# Reading a nanobody's interface with a monooxygenase

The starting design is a nanobody modelled against a helical surface of an antibiotic biosynthesis monooxygenase from Hyphomicrobiales. All structures and binding effects here are computed, not measured.

Target: MSEKEHEQTGPIFAAIRRGKVKPGTAEEFAARVKAGALPAMKKMDGFKAYFLVAGAEDTIIAVSLFTNKAVAETSTQTLMPWIKENLGPLLASPTEAIDGEVIVSDTA

Starting nanobody, numbered sequentially: QVQLVESGGGLVQAGGSLRLSCAASESISSIHGMGWFRQAPGPEREFVATIIMEEGDTYYRNSVKGRFTISRDNAKNTVYLQMNNMKPEDTAVYYCAALAFPSRPKDGLYNYWGQGTQVTVSS

Predicted starting complex, target first:
């Protein structure tokens, strides 16, 4: 812990992707995220947190948190080719991007 | 570069058990995930199981949950697949796969693959 965590202050920014996976592929999707995408994101400056949420009817929601919007955009662009190649085949359709500033946060 | 060496395949009667092993070479600086895929006669390899090497989290194809168990020995960069209560539908060539870091974004998941080992379940 150090003063370095205050160097890039500003509203936390969320990059959110919502979509559906092909039936029966949610476990494989999660495995690919955990083994591939998440290690790569954790090495990016300004990565804060990641959540992969499984919903009803094969819904998948990925929430990535970054220190600011600029970092989120750079990180998303960097990962997009990998995501298309490695997660895309498990998706039933293109995902919807829902990005924005985090205006309320609290963790237990 | 990683070399994966699989062992443990063979013939088993329905209801029986087999244990597969896959050792990764020591030249890898890190391996994030290792897992098993299988290919029966047909168009595609299918996911069987993955283990995350640092955290130990496991993921399974639904049809093998409760019957197959993936485990790891991080000191040896080795994973095991214990296959119990085997069914004729489990007959396939089983491939070990490993994701070594850092990988380029375009290299795909499971950058390294073994040669495959045949598993045959007789009814």
């Amino acid at each position: 812990m150090s003063e370095k965590e205050h160097e890039q202050t500003g509203p936390i920014f969320a990059a959110i992707r919502r979509g559906k996976v092909k039936p029966g592929t949610a476990e494989e999707f999660a495995a690919r995220v955990k083994a591939g995408a998440l290690p790569a994101m954790k090495k990016m400056d300004g990565f804060k947190a990641y959540f992969l949420v499984a919903g009803a009817e094969d819904t998948i929601i990925a929430v990535s948190l970054f220190t600011n919007k600029a970092v989120a955009e750079t990180s998303t662009q960097t990962l997009m080719p990998w995501i298309k190649e490695n997660l895309g085949p498990l998706l039933a359709s293109p995902t919807e991007a829902i990005d924005g500033e985090v205006i309320v946060s609290d963790t237990a | 570069q990683v070399q994966l060496v699989e062992s443990g395949g063979g013939l088993v009667q329905a209801g029986g058990s087999l244990r597969l092993s896959c050792a990764a070479s020591e030249s890898i600086s890190s391996i994030h995930g290792m897992g098993w895929f299988r290919q029966a006669p047909g168009p595609e390899r299918e996911f069987v199981a993955t283990i995350i090497m640092e955290e130990g989290d496991t993921y399974y194809r639904n049809s093998v949950k409760g019957r197959f168990t993936i485990s790891r020995d991080n000191a040896k960069n080795t994973v095991y697949l214990q296959m119990n209560n085997m069914k004729p539908e489990d007959t396939a060539v089983y491939y070990c796969a490993a994701l070594a870091f850092p990988s380029r974004p375009k290299d795909g998941l499971y950058n390294y693959w073994g040669q495959g080992t045949q598993v045959t379940v007789s009814s």

The binder's CDR2 residues Thr50, Ile52 and Tyr59 cover target Ala30, Ala31, Lys34 and Ala35, while its Asp57 pairs with that lysine. Framework residues Phe47, Tyr60 and Lys65 gather around target Glu27. His32 in CDR1 and Leu99 in CDR3 meet target Ala35, and CDR3's Leu109 reaches target Arg32, Trp82 and Asn86.

Each design mutates the baseline, the best binder so far.

## Design 1: proline 105 to tyrosine

How does an aromatic ring fare here in CDR3?

Result: Predicted affinity is far lower. Pro105 only grazes target Thr78, Trp82 and Asn86, yet its replacement leaves no reliable binding pose. Proline's rigid backbone may shape the loop.

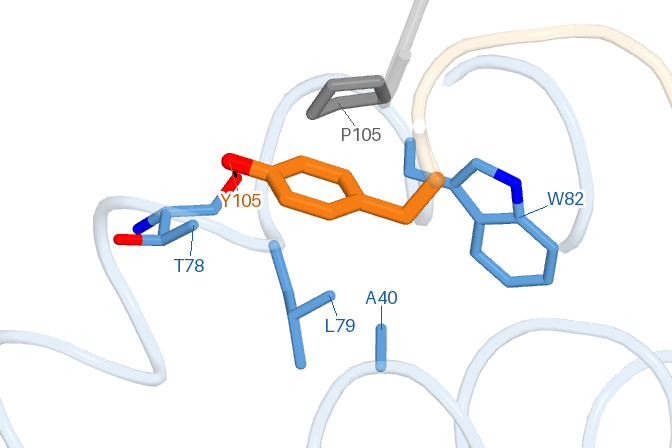
Proline 105 (gray) to tyrosine (orange), with target Thr78, Leu79 and Trp82 in blue. Only one of the repeated predictions is pictured each time, with dashes for its possible hydrogen bonds; only those that persist from model to model count as bonds in the text.

## Design 2: aspartate 57 to glycine, phenylalanine 101 to leucine, arginine 104 to tyrosine

What follows from removing opposite charges and moving a ring?

Result: The design underperforms badly in silico, and its placement is uncertain. Glycine cannot keep Asp57's salt bridge to target Lys34, a plausible cost. Phe101's contact with target Lys43 and Arg104's brush with target Trp82 could also matter.

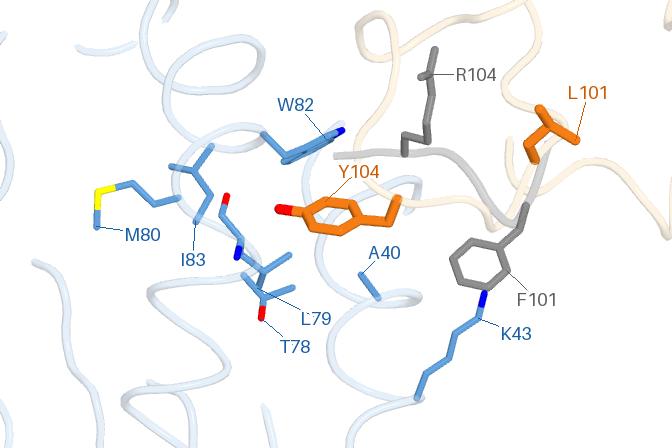
Phenylalanine 101 to leucine and arginine 104 to tyrosine, near target Lys43 and Trp82.

## Design 3: tyrosine 59 to arginine, proline 105 to phenylalanine

What if CDR2 loses a ring and CDR3 gains one?

Result: The modelled interface deteriorates sharply, with no dependable pose. Tyr59 lies against target Ala30, Ala31 and Lys34, where arginine could be repelled, but losing Pro105 might suffice.

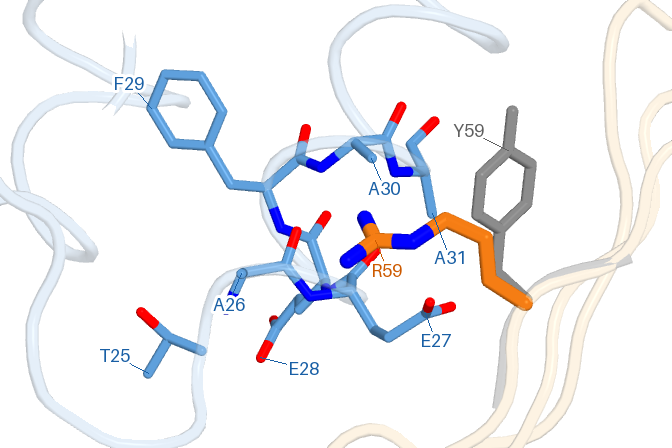
Tyrosine 59 to arginine, overlaid on the earlier pose near target Glu27, Ala30 and Ala31.

## Design 4: histidine 32 to phenylalanine, leucine 99 to threonine

How does swapping polar and nonpolar character work out?

Result: This pair is expected to hurt greatly. Both original residues touch target Ala35, and His32 also meets target Pro39. The variant cannot be placed reliably, perhaps because the fit around that alanine changes.

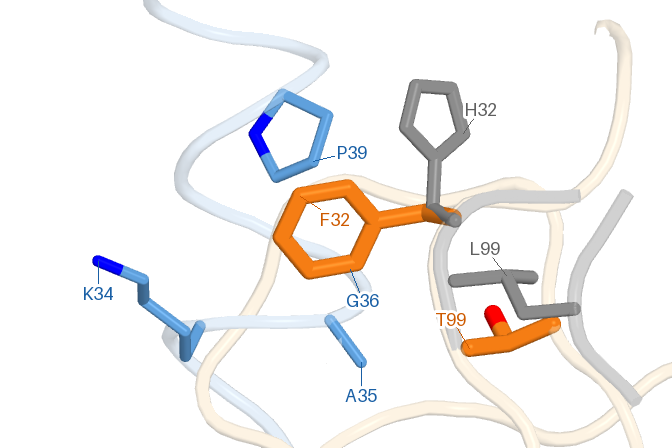
Histidine 32 to phenylalanine and leucine 99 to threonine, overlaid on the earlier pose near target Ala35 and Pro39.

## Design 5: tyrosine 59 to arginine, proline 105 to arginine, glycine 108 to aspartate

What does added charge do?

Result: The design comes out far behind in the prediction, with its pose unresolved. Besides losing Tyr59 and Pro105, it introduces charge where Gly108 skims target Trp82 and Asn86. The effects cannot be separated.

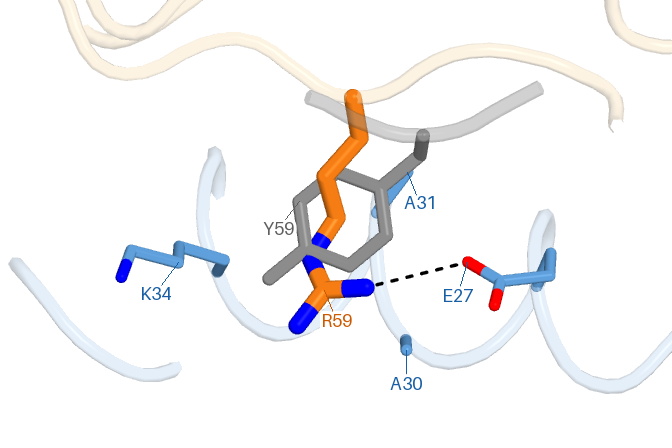
Tyrosine 59 to arginine, near target Ala30, Ala31 and Lys34.

## Design 6: glycine 33 to serine, glutamate 55 to aspartate

How do small changes in CDR1 and CDR2 fare?

Result: Predicted affinity is lower, and no trustworthy pose emerges. Gly33 sits just within reach of target Ala35, so serine may crowd it. Glu55 has only glancing contact with target Lys34 and Lys42.

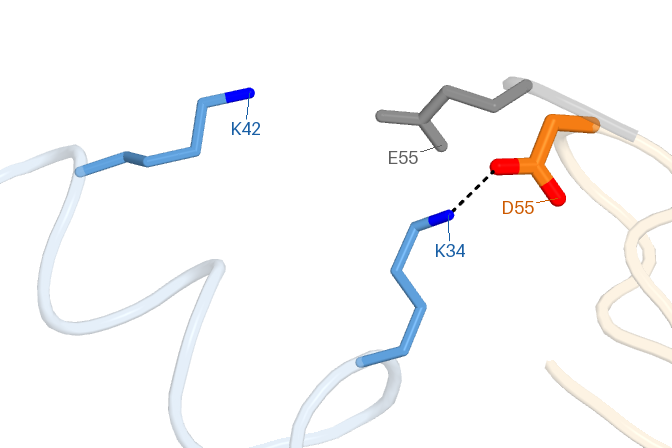
Glutamate 55 to aspartate, near target Lys34 and Lys42.

## Design 7: tyrosine 59 to glycine, leucine 99 to isoleucine, leucine 109 to methionine

What happens when a ring goes and the leucines are reshaped?

Result: The modelled interface deteriorates severely and cannot be positioned reliably. Glycine offers nothing to cover target Ala30 and Ala31. The other mutations preserve hydrophobicity but may fit differently against target Ala35 and Trp82.

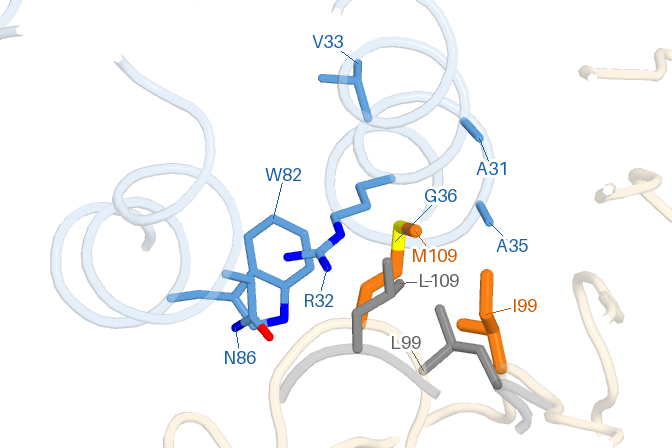
Leucine 109 to methionine and leucine 99 to isoleucine, overlaid on the earlier pose near target Ala35 and Trp82.

## Design 8: glutamate 55 to aspartate, tyrosine 110 to phenylalanine

What comes of shortening an acid and dropping a hydroxyl?

Result: The design outperforms the baseline in silico and replaces it. Asp55 turns a glancing contact into a salt bridge with target Lys34, while position 110 has no stable contact before or after. This casts suspicion on Ser33 in design 6, though Phe110 may contribute here.

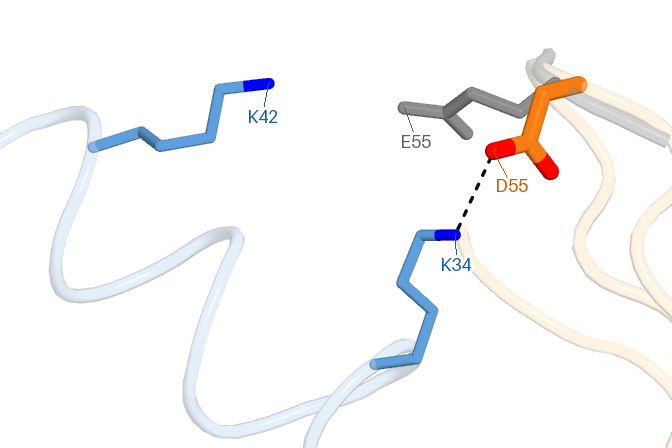
Glutamate 55 to aspartate, beside target Lys34 and Lys42.

## Design 9: leucine 99 to tryptophan, serine 103 to glutamate, leucine 109 to phenylalanine

How does a bulkier CDR3 fare?

Result: Predicted affinity falls steeply, and the pose is uncertain. The rings may fit poorly where Leu99 meets target Ala35 and Leu109 meets target Arg32 and Trp82. Ser103 has no lasting contact to lose.

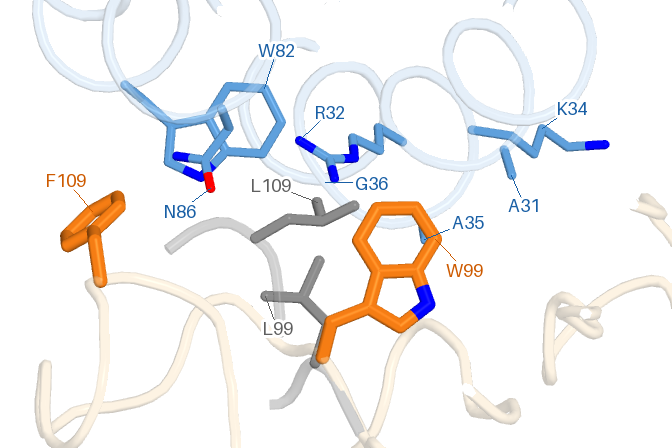
Leucine 109 to phenylalanine and leucine 99 to tryptophan, overlaid on the earlier pose near target Arg32, Ala35 and Trp82.

## Design 10: histidine 32 to asparagine, threonine 58 to lysine, leucine 99 to tyrosine

What do these changes across the CDRs do?

Result: The modelled interface improves, giving a new baseline. Asn32 keeps contact with target Ala35 and Pro39, and its amide adds a hydrogen bond to the alanine's backbone, a possible source of the gain. Tyr99 still rests on target Ala35, while Lys58 gives up threonine's faint contact with target Glu27.

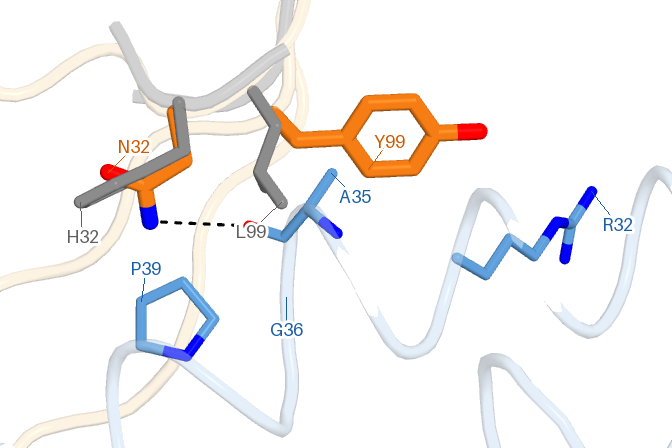
Histidine 32 to asparagine and leucine 99 to tyrosine, near target Arg32, Ala35 and Pro39.

## Design 11: phenylalanine 101 to serine, aspartate 107 to asparagine, asparagine 111 to proline

What if CDR3 sheds a ring and a charge but gains proline?

Result: The design comes out ahead in the prediction and becomes the baseline. Phe101's contacts, by now with target Gly36 and Trp82, disappear, and none of the new residues touches the target consistently. Binder Leu109 gains contact with target Asn86, so the loop may settle differently.

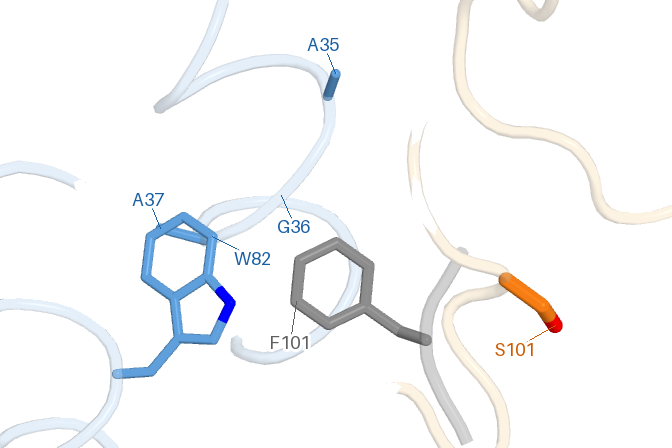
Phenylalanine 101 to serine, near target Gly36 and Trp82.

## Design 12: glycine 108 to alanine

What does an extra methyl group do in CDR3?

Result: It is expected to help, and is carried forward. Neither residue holds a contact with the target, so contacts do not explain the gain. Alanine may restrict the loop's flexibility.

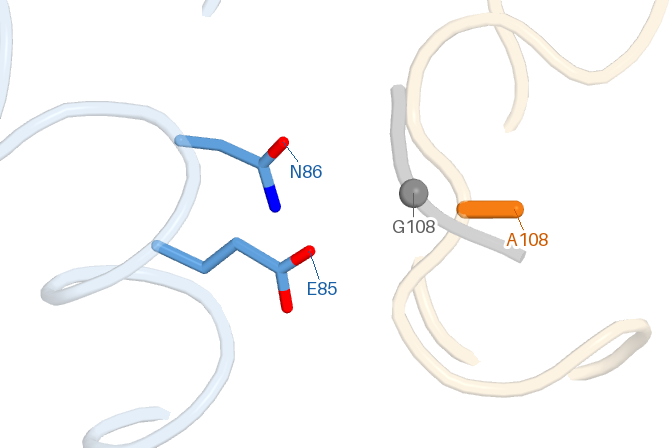
Glycine 108 to alanine, near target Glu85 and Asn86.

## Design 13: glycine 33 to threonine, tyrosine 99 to phenylalanine

What follows when CDR1 gains a hydroxyl and CDR3 loses one?

Result: The design underperforms heavily in silico, without a credible pose. Tyr99 now contacts target Arg32 and Ala35, and its hydroxyl may matter. Alternatively, threonine may crowd that alanine, as suspected for Ser33.

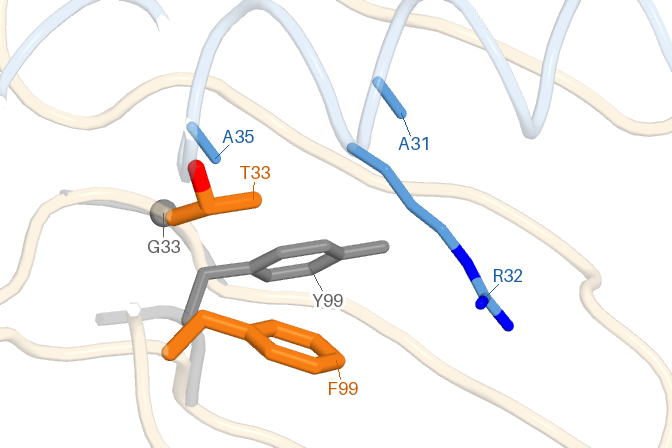
Tyrosine 99 to phenylalanine and glycine 33 to threonine, overlaid on the earlier pose near target Arg32 and Ala35.

## Design 14: tyrosine 59 to phenylalanine, tyrosine 99 to lysine, asparagine 107 to glutamate

How does exchanging tyrosines and adding charges turn out?

Result: Predicted affinity is much lower, with placement unclear. Phe59 keeps its ring, but Lys99 could repel target Arg32. Glutamate may also disturb position 107, where asparagine now touches target Trp82 and makes a backbone hydrogen bond with target Asn86.

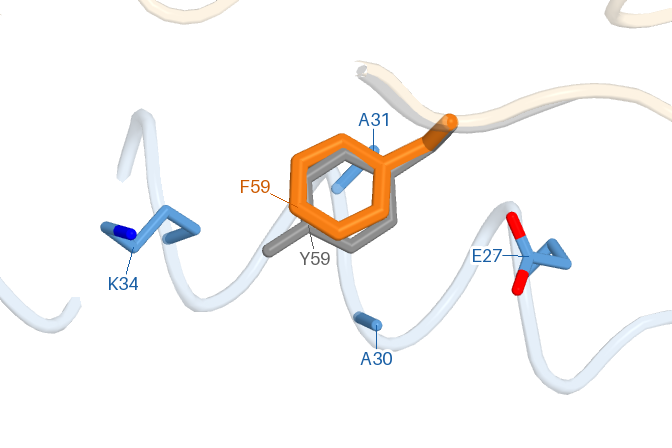
Tyrosine 59 to phenylalanine, overlaid on the earlier pose near target Ala30, Ala31 and Lys34.

## Design 15: asparagine 32 to isoleucine, tyrosine 99 to tryptophan, leucine 109 to arginine

What do larger side chains do in CDR1 and CDR3?

Result: Together they are expected to hurt badly, and no convincing pose is found. Isoleucine lacks the amide that bonds to target Ala35, while tryptophan and arginine may bring unsuitable bulk and charge beside target Arg32.

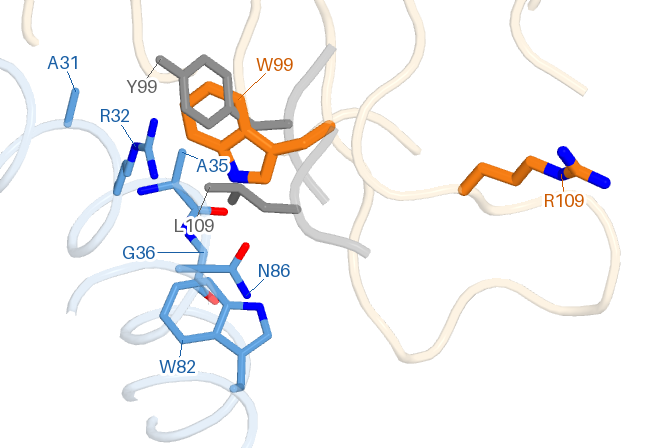
Tyrosine 99 to tryptophan and leucine 109 to arginine, overlaid on the earlier pose near target Arg32 and Trp82.

## Design 16: asparagine 32 to valine, tyrosine 59 to serine

How do compact replacements fare in CDR1 and CDR2?

Result: The design falls far behind in the prediction, its pose in doubt. Valine's side chain cannot hydrogen-bond to target Ala35, and serine covers little of target Ala30 and Ala31. Either loss could be responsible.

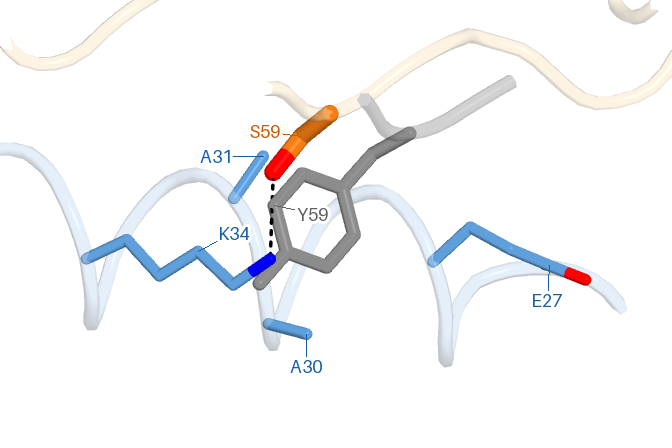
Tyrosine 59 to serine, near target Ala30, Ala31 and Lys34.

## What the target wants

Design 12 is best overall, with a confidently modelled interface and far higher predicted affinity than the start. It combines the mutations of designs 8, 10, 11 and 12.

Final nanobody: QVQLVESGGGLVQAGGSLRLSCAASESISSINGMGWFRQAPGPEREFVATIIMEDGDKYYRNSVKGRFTISRDNAKNTVYLQMNNMKPEDTAVYYCAAYASPSRPKNALFPYWGQGTQVTVSS

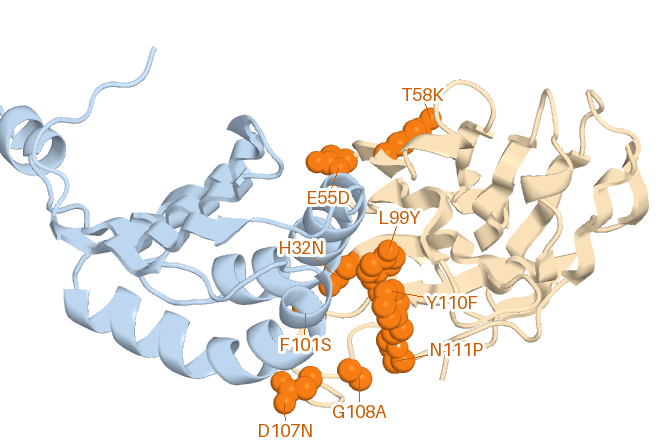
The final complex, with the target pale blue, the binder pale orange and mutated side chains as orange spheres.

The predictions favor covering the target's helical alanines with binder Ile52, Tyr59 and Tyr99, with a small amide at binder position 32 bonding to the backbone of target Ala35. They also favor complementary charges: binder Asp55 and Asp57 for target Lys34, Glu54 for target Lys42, and Lys65 for target Glu27. Binder Pro102, Asn107 and Leu109 engage target Trp82, while binder Phe110 meets target Arg32.

Within the binder, the predictions support keeping Pro105 and choosing Ala108, the only positions tested alone. Less certainly, because those mutations come in groups, they discourage enlarging Gly33, replacing Tyr59 or Leu109, and putting a hydrophobic residue at 32 or tryptophan at 99.